The starting design is a 76-residue helical minibinder modelled against translation initiation factor IF-3 from Bifidobacteriaceae.

Target: MRIGVIISDEPRINDEIRVSQVRLIGPNGEQVGVIATSVALNLAKEANLDLVEVAPNAKPPVAKLIDYGKFKYNEKIKAREARRNQSTAEIKEIRFRLKIDDHDFEVKKGHVVRFLNGGDKVKVTIMLRGREQSRPIGGVELLQRLAQEVEEYGTVEFAPKQEGRNIIMTLAPKGKKVHAQSEQRRRGDQSRAERQARQAARLAAKQEAQAQAAAEAKAAVASDKPKTSETK

Starting binder: SESEELEERLKRISIRLARELRRALQRGESPEVIRSILNRLVPVAMILMGFKGGELPEPTDDPEENARMFEELFGQ

Predicted complex (target, then binder):
């Protein structure tokens, strides 16, 4: 076992993908289906694309054909610009007591939203007193309520966790623009891909049957003058 | 555009593989050779149908006609 195997935040690409099969996604999201990794790699090479393992924990892992070098370069550009813009950004902290009333809750929620919209992370701390420390469920529920109410503006980076006398949750801002495909569109694309996969499998089976029949006919002609081997 | 260039590369790959399939059928190549060609051709064809919209045609009972359908689907 060697230490250099570890790693990493970066996905496996091309020859780093060691599994025998992957679920292939085309460059525009086409759902090709499960194919041999060697076939996917050859297609990537011929099309001048990279094969990127985007879901390593799926069974089989999901890989996508993309120009990963260009993607990675663009991600570095975006990160450098974000770091430059973030040079003054910090994690803002907002503290709650467990027994906060609705008015104060709304005021503090407003501050959380403003910070998230400004691109800041927000550390939300529930301060527990005496006997409350042995029963933290109310603080967890309060943080979960806050997370749900601000989900348009931010996502939970670190879930509520008790640290000493406090329960702490961290929210990260969502980008100005979050783009997600609708559920309807995804269902339609999957249904079409499944139909195409079934038709492709039927075609492959018919082509293989023709080749098998031709091979059997060729073998039968070759055996019309069989050689007899000796008895026993 | 980059998308159009990719589509053209995929078309060329698809046409080459479809012609390879047709010739392999005509020469009576083994089922393993035919399967190898199809395993490379079908993914490319499915990706190309994503660019143009549409679905692969229903296969016929004639394997050589099916190979011509792939060749004509993306080539001229």
């Amino acid at each position: 076992m060697r230490i250099g195997v570890i790693i990493s935040d970066e996905p496996r690409i091309n020859d780093e993908i060691r599994v025998s099969q992957v679920r292939l996604i085309g460059p525009n999201g086409e759902q090709v289906g499960v194919i041999a990794t060697s076939v996917a790699l050859n297609l990537a090479k011929e099309a001048n694309l990279d094969l990127v393992e985007v879901a390593p924990n799926a069974k089989p892992p999901v890989a996508k054909l993309i120009d990963y070098g260009k993607f990675k370069y663009n991600e570095k550009i975006k990160a450098r610009e974000a770091r430059r813009n973030q040079s003054t950004a910090e994690i803002k902290e907002i503290r709650f007591r467990l027994k906060i009333d609705d008015h104060d809750f709304e005021v503090k929620k407003g501050h959380v939203v403003r910070f998230l919209n400004g691109g800041d992370k927000v550390k939300v701390t529930i301060m527990l007193r005496g006997r409350e420390q042995s029963r933290p469920i109310g603080g967890v529920e309060l943080l979960q309520r806050l997370a749900q109410e601000v989900e348009e503006y931010g996502t939970v980076e670190f879930a509520p966790k008790q640290e000493g006398r406090n329960i702490i949750m961290t929210l990260a801002p969502k980008g100005k623009k979050v783009h997600a495909q609708s559920e309807q569109r995804r269902r339609g694309d999957q249904s079409r891909a499944e139909r195409q996969a079934r038709q492709a499998a039927r075609l492959a089976a018919k082509q293989e049957a023709q080749a098998q029949a031709a091979a059997e006919a060729k073998a039968a002609v070759a055996s019309d003058k069989p050689k007899t081997s000796e008895t026993k | 555009s980059e998308s159009e260039e990719l589509e053209e590369r995929l078309k060329r790959i698809s046409i080459r593989l479809a012609r390879e399939l047709r010739r392999a059928l005509q020469r009576g190549e083994s089922p393993e050779v035919i399967r190898s060609i199809l395993n490379r051709l079908v993914p490319v064809a499915m990706i190309l149908m994503g660019f143009k919209g549409g679905e692969l045609p229903e296969p016929t009972d004639d394997p050589e006609e099916n190979a011509r359908m792939f060749e004509e689907l993306f080539g001229q």

The binder's first helix lies along target P27, E46, A47 and L49, while its second covers target V32, I35 and L43. Its second and third helices and the loop between them also meet the target's C-terminal region, from R195 to Q212.

All structures and binding effects here are computed estimates, untested by experiment. Each variant substitutes binder residues in the parent, the best design so far.

## Variant 1: M46N/T60S

M46, in helix 2, packs against target V32, Q196 and A197, and loop residue T60 makes a backbone hydrogen bond to target K206. What do asparagine and serine do here?

Result: The modelled interface deteriorates sharply, with no reliable placement of the binder. Short, polar asparagine may cover V32 poorly, though T60S could also contribute.

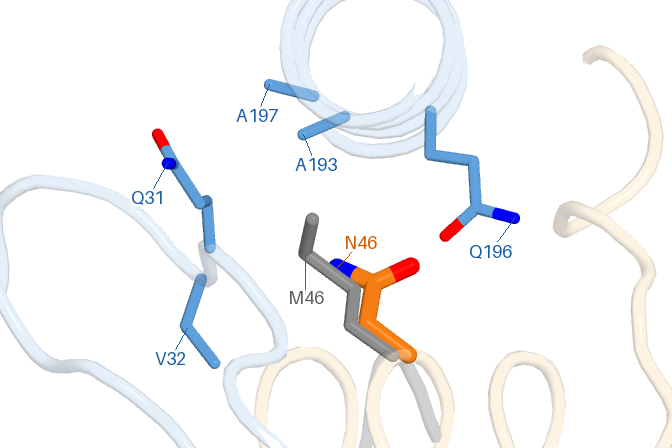
M46N on the parent's pose near target V32, Q196 and A197, with the old side chain gray, the new one orange and target residues blue. Dashes in these pictures mark polar contacts in a single prediction; the text goes by what most predictions agree on, which may be fewer bonds.

## Variant 2: S3Q/L10F

In helix 1, S3 has no stable target contact, and L10 only grazes target L43 and A47. What follows when both grow?

Result: The predicted effect is positive, and this becomes the parent. Q3 hydrogen-bonds to target N28, and F10 packs against target P27, L43, A47 and L49. The binder shifts, giving up packing with target E208, A211 and Q212. The ring plausibly fills a hydrophobic hollow that leucine hardly reached, but either substitution may be responsible.

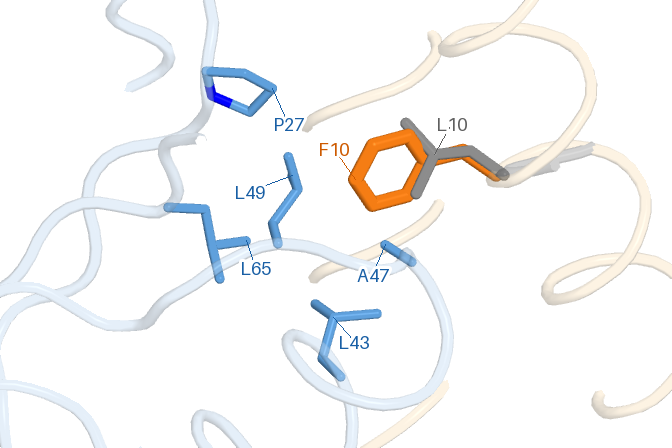
L10F among target P27, L43, A47, L49 and L65.

## Variant 3: E2F/F10K

E2 forms a salt bridge with target K70, and F10 occupies the hollow. How do a ring at position 2 and a charge at 10 fare?

Result: The effect is predicted to be strongly negative, leaving no dependable pose. Burying lysine among nonpolar side chains is probably costly, and phenylalanine cannot keep the salt bridge.

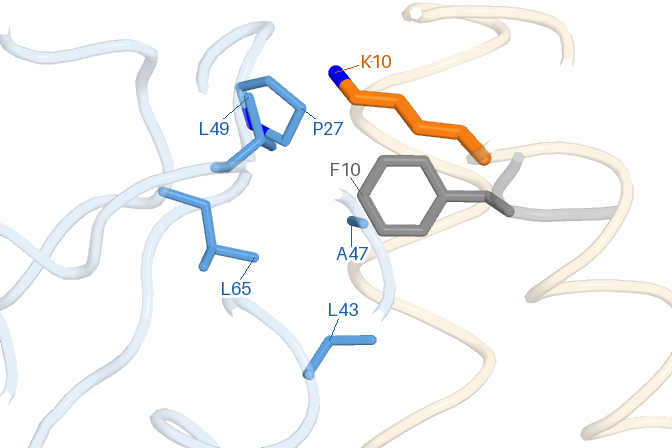
F10K on the parent's pose, beside target P27, L43, A47 and L49.

## Variant 4: Q3E/M46Q

Q3 hydrogen-bonds to target N28, and M46 rests on target V32. What happens with an acid and an amide in their places?

Result: The modelled interface deteriorates. E3 scarcely reaches N28, although Q46 hydrogen-bonds to the V32 backbone and packs against target V32, A197 and A200. These gains may not repay the lost N28 bond or the cost of partly burying an amide.

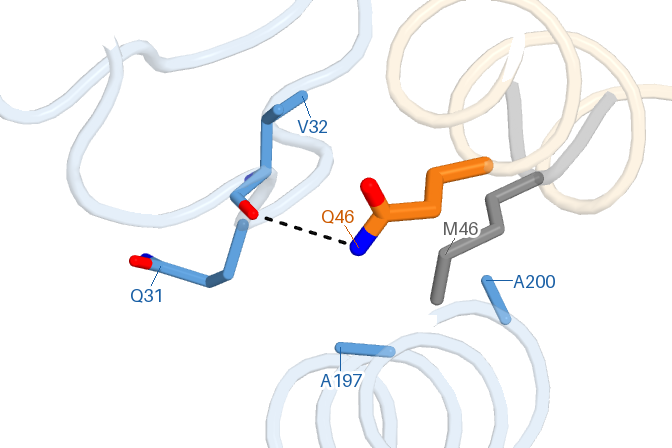
M46Q near target V32, A197 and A200, with the parent laid onto the new pose.

## Variant 5: E2Q/P43A

E2 pairs with target K70, while P43, in helix 2, sits against target V32 and I35. What comes of neutralizing one and trimming the other?

Result: A large negative effect is predicted. Q2 has no lasting contact, and A43 only brushes target V32 and L43. The binder shifts, and new salt bridges to target E46 and E208 do not compensate. Losing proline's snug fit is a plausible cause, alongside the lost charge.

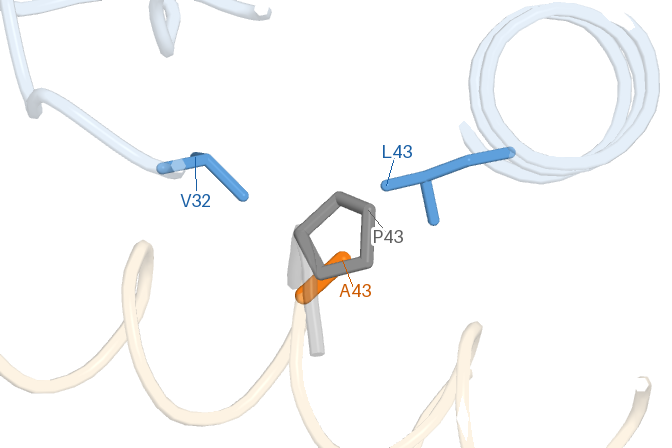
P43A near target V32 and L43, with the parent laid onto the new pose.

## Variant 6: Q3E/F10Y

Q3 bonds to target N28, and F10 lies among target P27, L43, A47 and L49. What if the first gains a charge and the second a hydroxyl?

Result: The modelled interface deteriorates severely, and no trustworthy pose emerges. Q3E still allowed a pose in variant 4, so suspicion falls on tyrosine, whose hydroxyl may lack room or a partner.

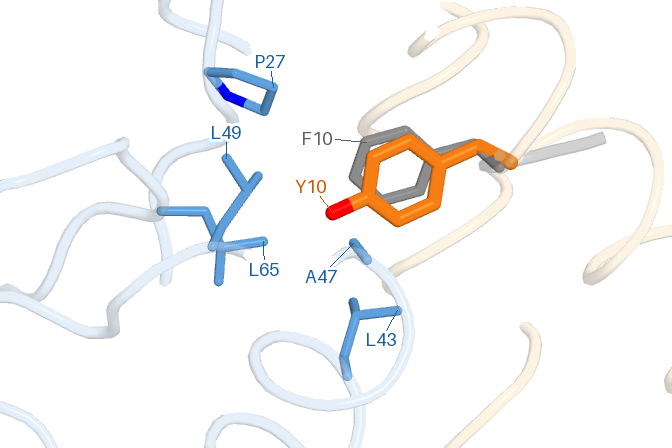
F10Y on the parent's pose, among target P27, L43, A47 and L49.

## Variant 7: F10Y/R40K

F10 fills the hollow, and R40, in helix 2, lightly touches target V39. How does tyrosine fare alongside an exchange of positive residues?

Result: The predicted effect is again strongly negative, with the binder's position uncertain. Since R40K is conservative and both tyrosine variants lose their pose, the hydroxyl is the likelier cause.

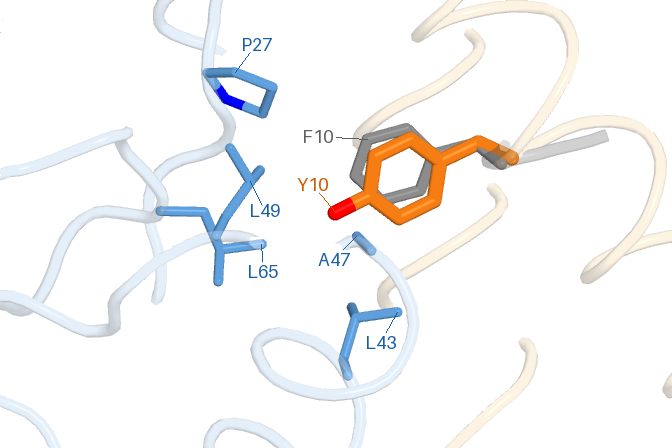
F10Y on the parent's pose, near target L43, A47, L49 and L65.

## Variant 8: N39F/G50Q

In helix 2, N39 skims target V39 and G50 skims target E30. What do larger side chains do at these edges?

Result: The predicted effect is negative. F39 still hardly meets V39, while Q50 packs against target E30 and Q31 and hydrogen-bonds to the Q31 backbone. The pose shifts, and the added contacts do not explain the decline.

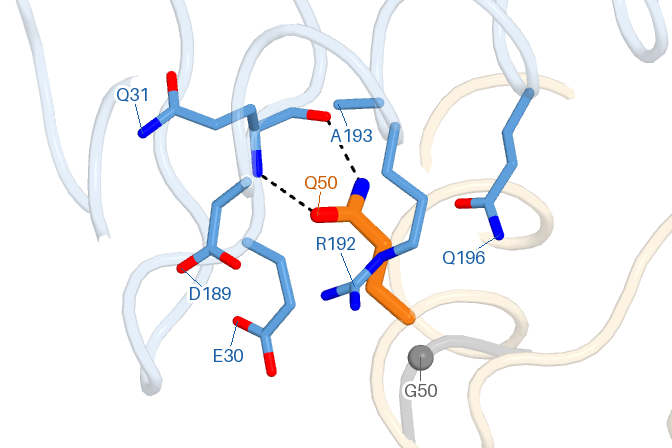
G50Q near target E30 and Q31, with the parent laid onto the new pose.

## Variant 9: V44P/F74L

V44, in helix 2, packs against target L43, and F74, in helix 3, makes no consistent target contact. What changes with proline and leucine?

Result: The modelled interface improves, giving a new parent. P44 keeps the L43 contact, and L74 stays off the target. The binder shifts so that F10 reaches target L65 and I47 packs against target E30, while E2 loses its salt bridge to target K70. Proline may reshape helix 2 favorably, though F74L could act through the binder's own packing.

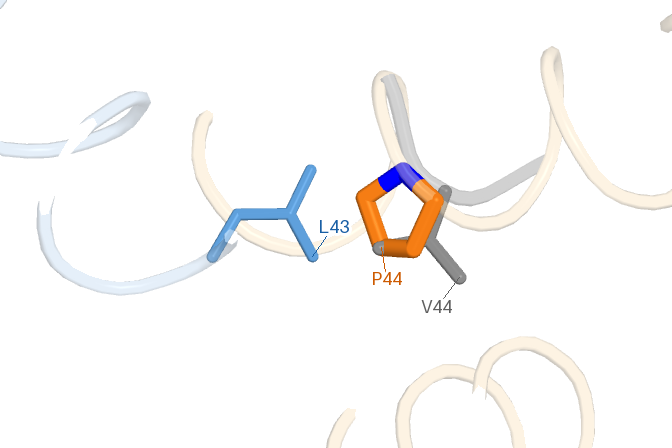
V44P beside target L43.

## Variant 10: L17K/N39D

L17, in helix 1, has no regular target partner, and N39 just touches target V39. What is the effect of charging both?

Result: The modelled interface deteriorates greatly, with no credible pose. The old contacts explain little. Lysine might disturb the binder's core, or aspartate might sit poorly beside nonpolar V39.

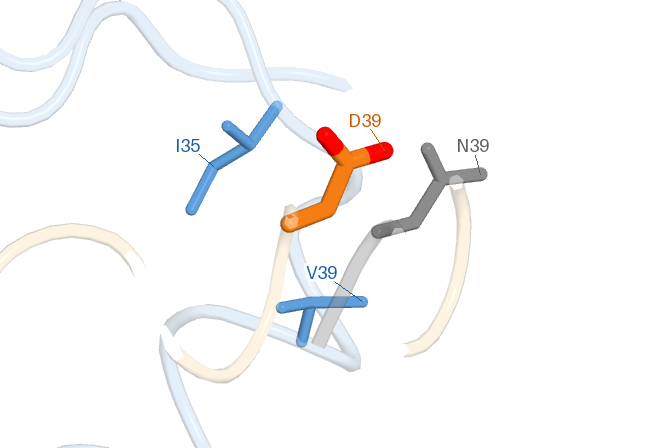
N39D on the parent's pose, near target I35 and V39.

## Variant 11: G54R/A67L

Neither loop residue G54 nor A67, in helix 3, holds a contact with the target in this parent. Does enlarging them matter?

Result: The modelled interface is essentially unchanged, and the parent is kept. Neither new side chain engages the target, which probably explains the tolerance. Binder E2 regains its salt bridge to target K70 without evident benefit.

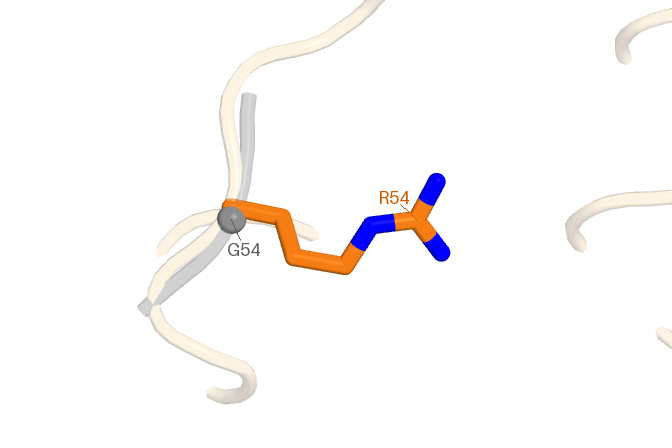
G54R, with the parent laid onto the new pose and no target residue close enough to draw.

## Variant 12: I47K/F51K

In helix 2, I47 packs against target G26, P27, E30 and V32, and F51 against target N28 and E30. How do lysines fare near this glutamate?

Result: The predicted effect is heavily negative, and the binder finds no convincing placement. Any attraction to E30 apparently cannot replace close nonpolar packing against this loop.

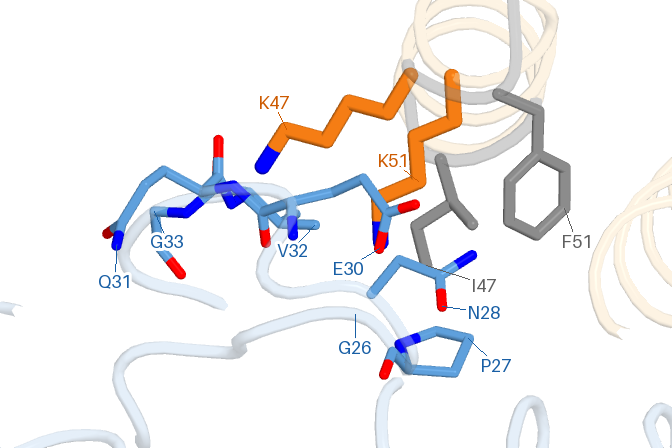
I47K/F51K on the parent's pose, beside target G26, P27, N28, E30 and V32.

## Variant 13: Q3D/I13L

Q3 bonds to target N28, and I13, in helix 1, lies against target L43, E46 and A47. What do a shorter acid and an isomer do?

Result: The modelled interface deteriorates drastically, leaving the pose unresolved. Aspartate may fall short of N28, and leucine's different branching may fit the target helix poorly. The two effects cannot be separated.

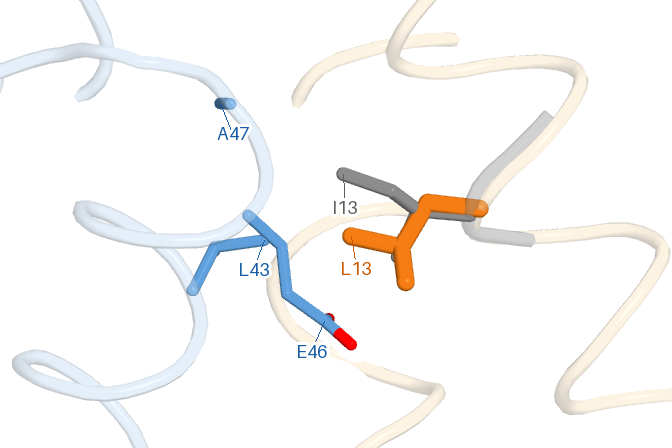
I13L on the parent's pose, against target L43, E46 and A47.

## Variant 14: F10V/I47L

F10 contacts target P27, L43, A47, L49 and L65, while I47 covers target G26, P27, E30 and V32. How do other hydrophobic residues compare?

Result: The prediction is strongly negative, with no well-defined pose. Valine probably underfills the hollow, and leucine may not match isoleucine's shape. Hydrophobicity alone seems insufficient.

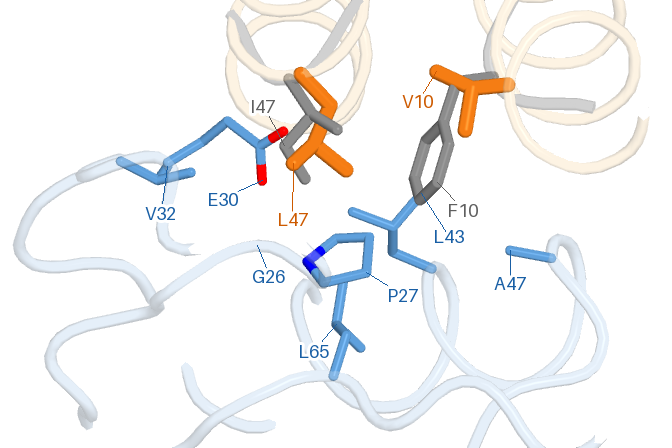
F10V/I47L on the parent's pose, near target P27, V32, L43 and L65.

## Variant 15: Q3Y/L6F

Q3 bonds to target N28, and L6, in helix 1, packs against target P27, L49 and D67. What happens when both become aromatic?

Result: The modelled interface deteriorates markedly, and the binder adopts a different pose. Y3 barely meets N28, while F6 keeps P27 and L49 but loses D67. The rings may be too bulky for the parent's arrangement.

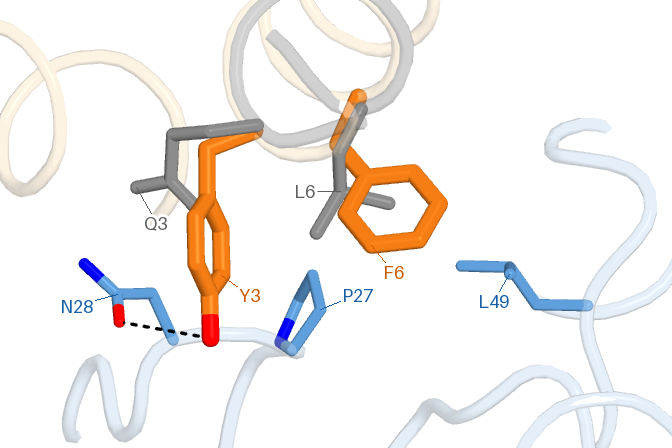
Q3Y/L6F near target P27, N28 and L49, with the parent laid onto the new pose.

## Variant 16: F10N/I47E

F10 and I47 both pack against target P27 and the surface around it. What do polar replacements do?

Result: The predicted effect is very negative, and no pose can be trusted. Asparagine probably leaves the hollow empty, while glutamate puts a charge against nonpolar surface and may repel target E30.

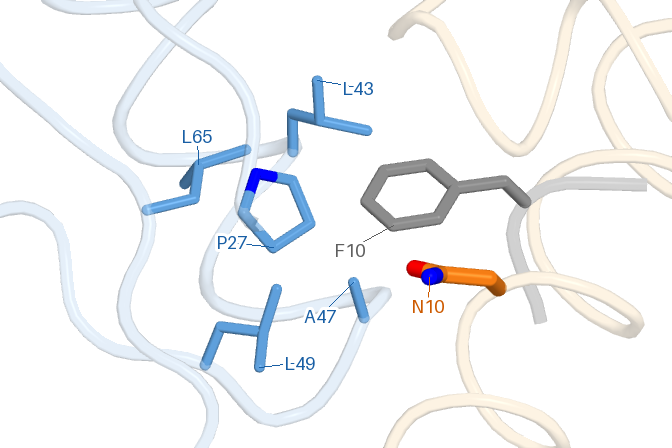
F10N on the parent's pose, among target P27, L43, A47 and L49.

## Variant 17: M46L/G50E

M46 rests on target V32, and G50 grazes target E30. How do a branched side chain and an acid behave here?

Result: The modelled interface deteriorates substantially. The binder sits differently, with L46 against target Y68 and E50 forming a salt bridge with target K64. Repulsion from E30, or loss of methionine's flexible reach, may disfavor the parent's pose.

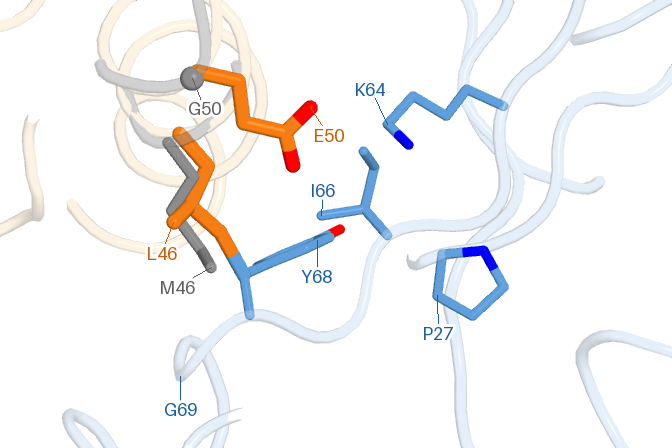
M46L/G50E near target K64 and Y68, with the parent laid onto the new pose.

## The resulting design

The best design is variant 9, which carries S3Q/L10F/V44P/F74L. Its interface is confidently modelled and is predicted to be far better than the starting one.

Final binder: SEQEELEERFKRISIRLARELRRALQRGESPEVIRSILNRLVPPAMILMGFKGGELPEPTDDPEENARMFEELLGQ

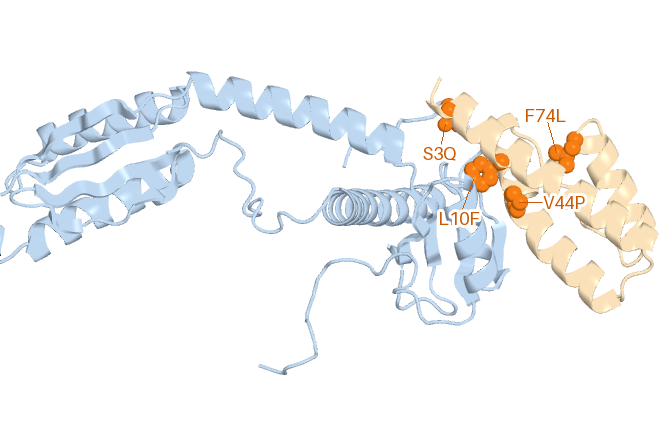
The final complex, with the target pale blue, the binder pale orange and side chains that differ from the start as orange spheres.

## What this target wants

The predictions favor close packing by helices 1 and 2 on the patch around target P27, V32, L43, A47 and L49, with no apparent need for the initial C-terminal contacts. Because substitutions came in pairs, individual preferences remain inferences.

The best-supported preference is phenylalanine at binder position 10, flanked by L6 and I13. On helix 2, the models favor prolines at 43 and 44, flexible methionine over target V32, and nonpolar I47 and F51 against the target loop. Around the rim, glutamine at 3 reaches target N28, R9 bonds to the target A47 backbone, and R16 pairs with target E46. The salt bridge to target K70 appears dispensable.

The predictions argue against charged, polar or small residues at 10, even tyrosine, and against charges at 47 and 51. Acids at 3 and larger residues at 50 appear only in poorer variants, and even swapping isoleucine for leucine at 13 or 47 deserves caution.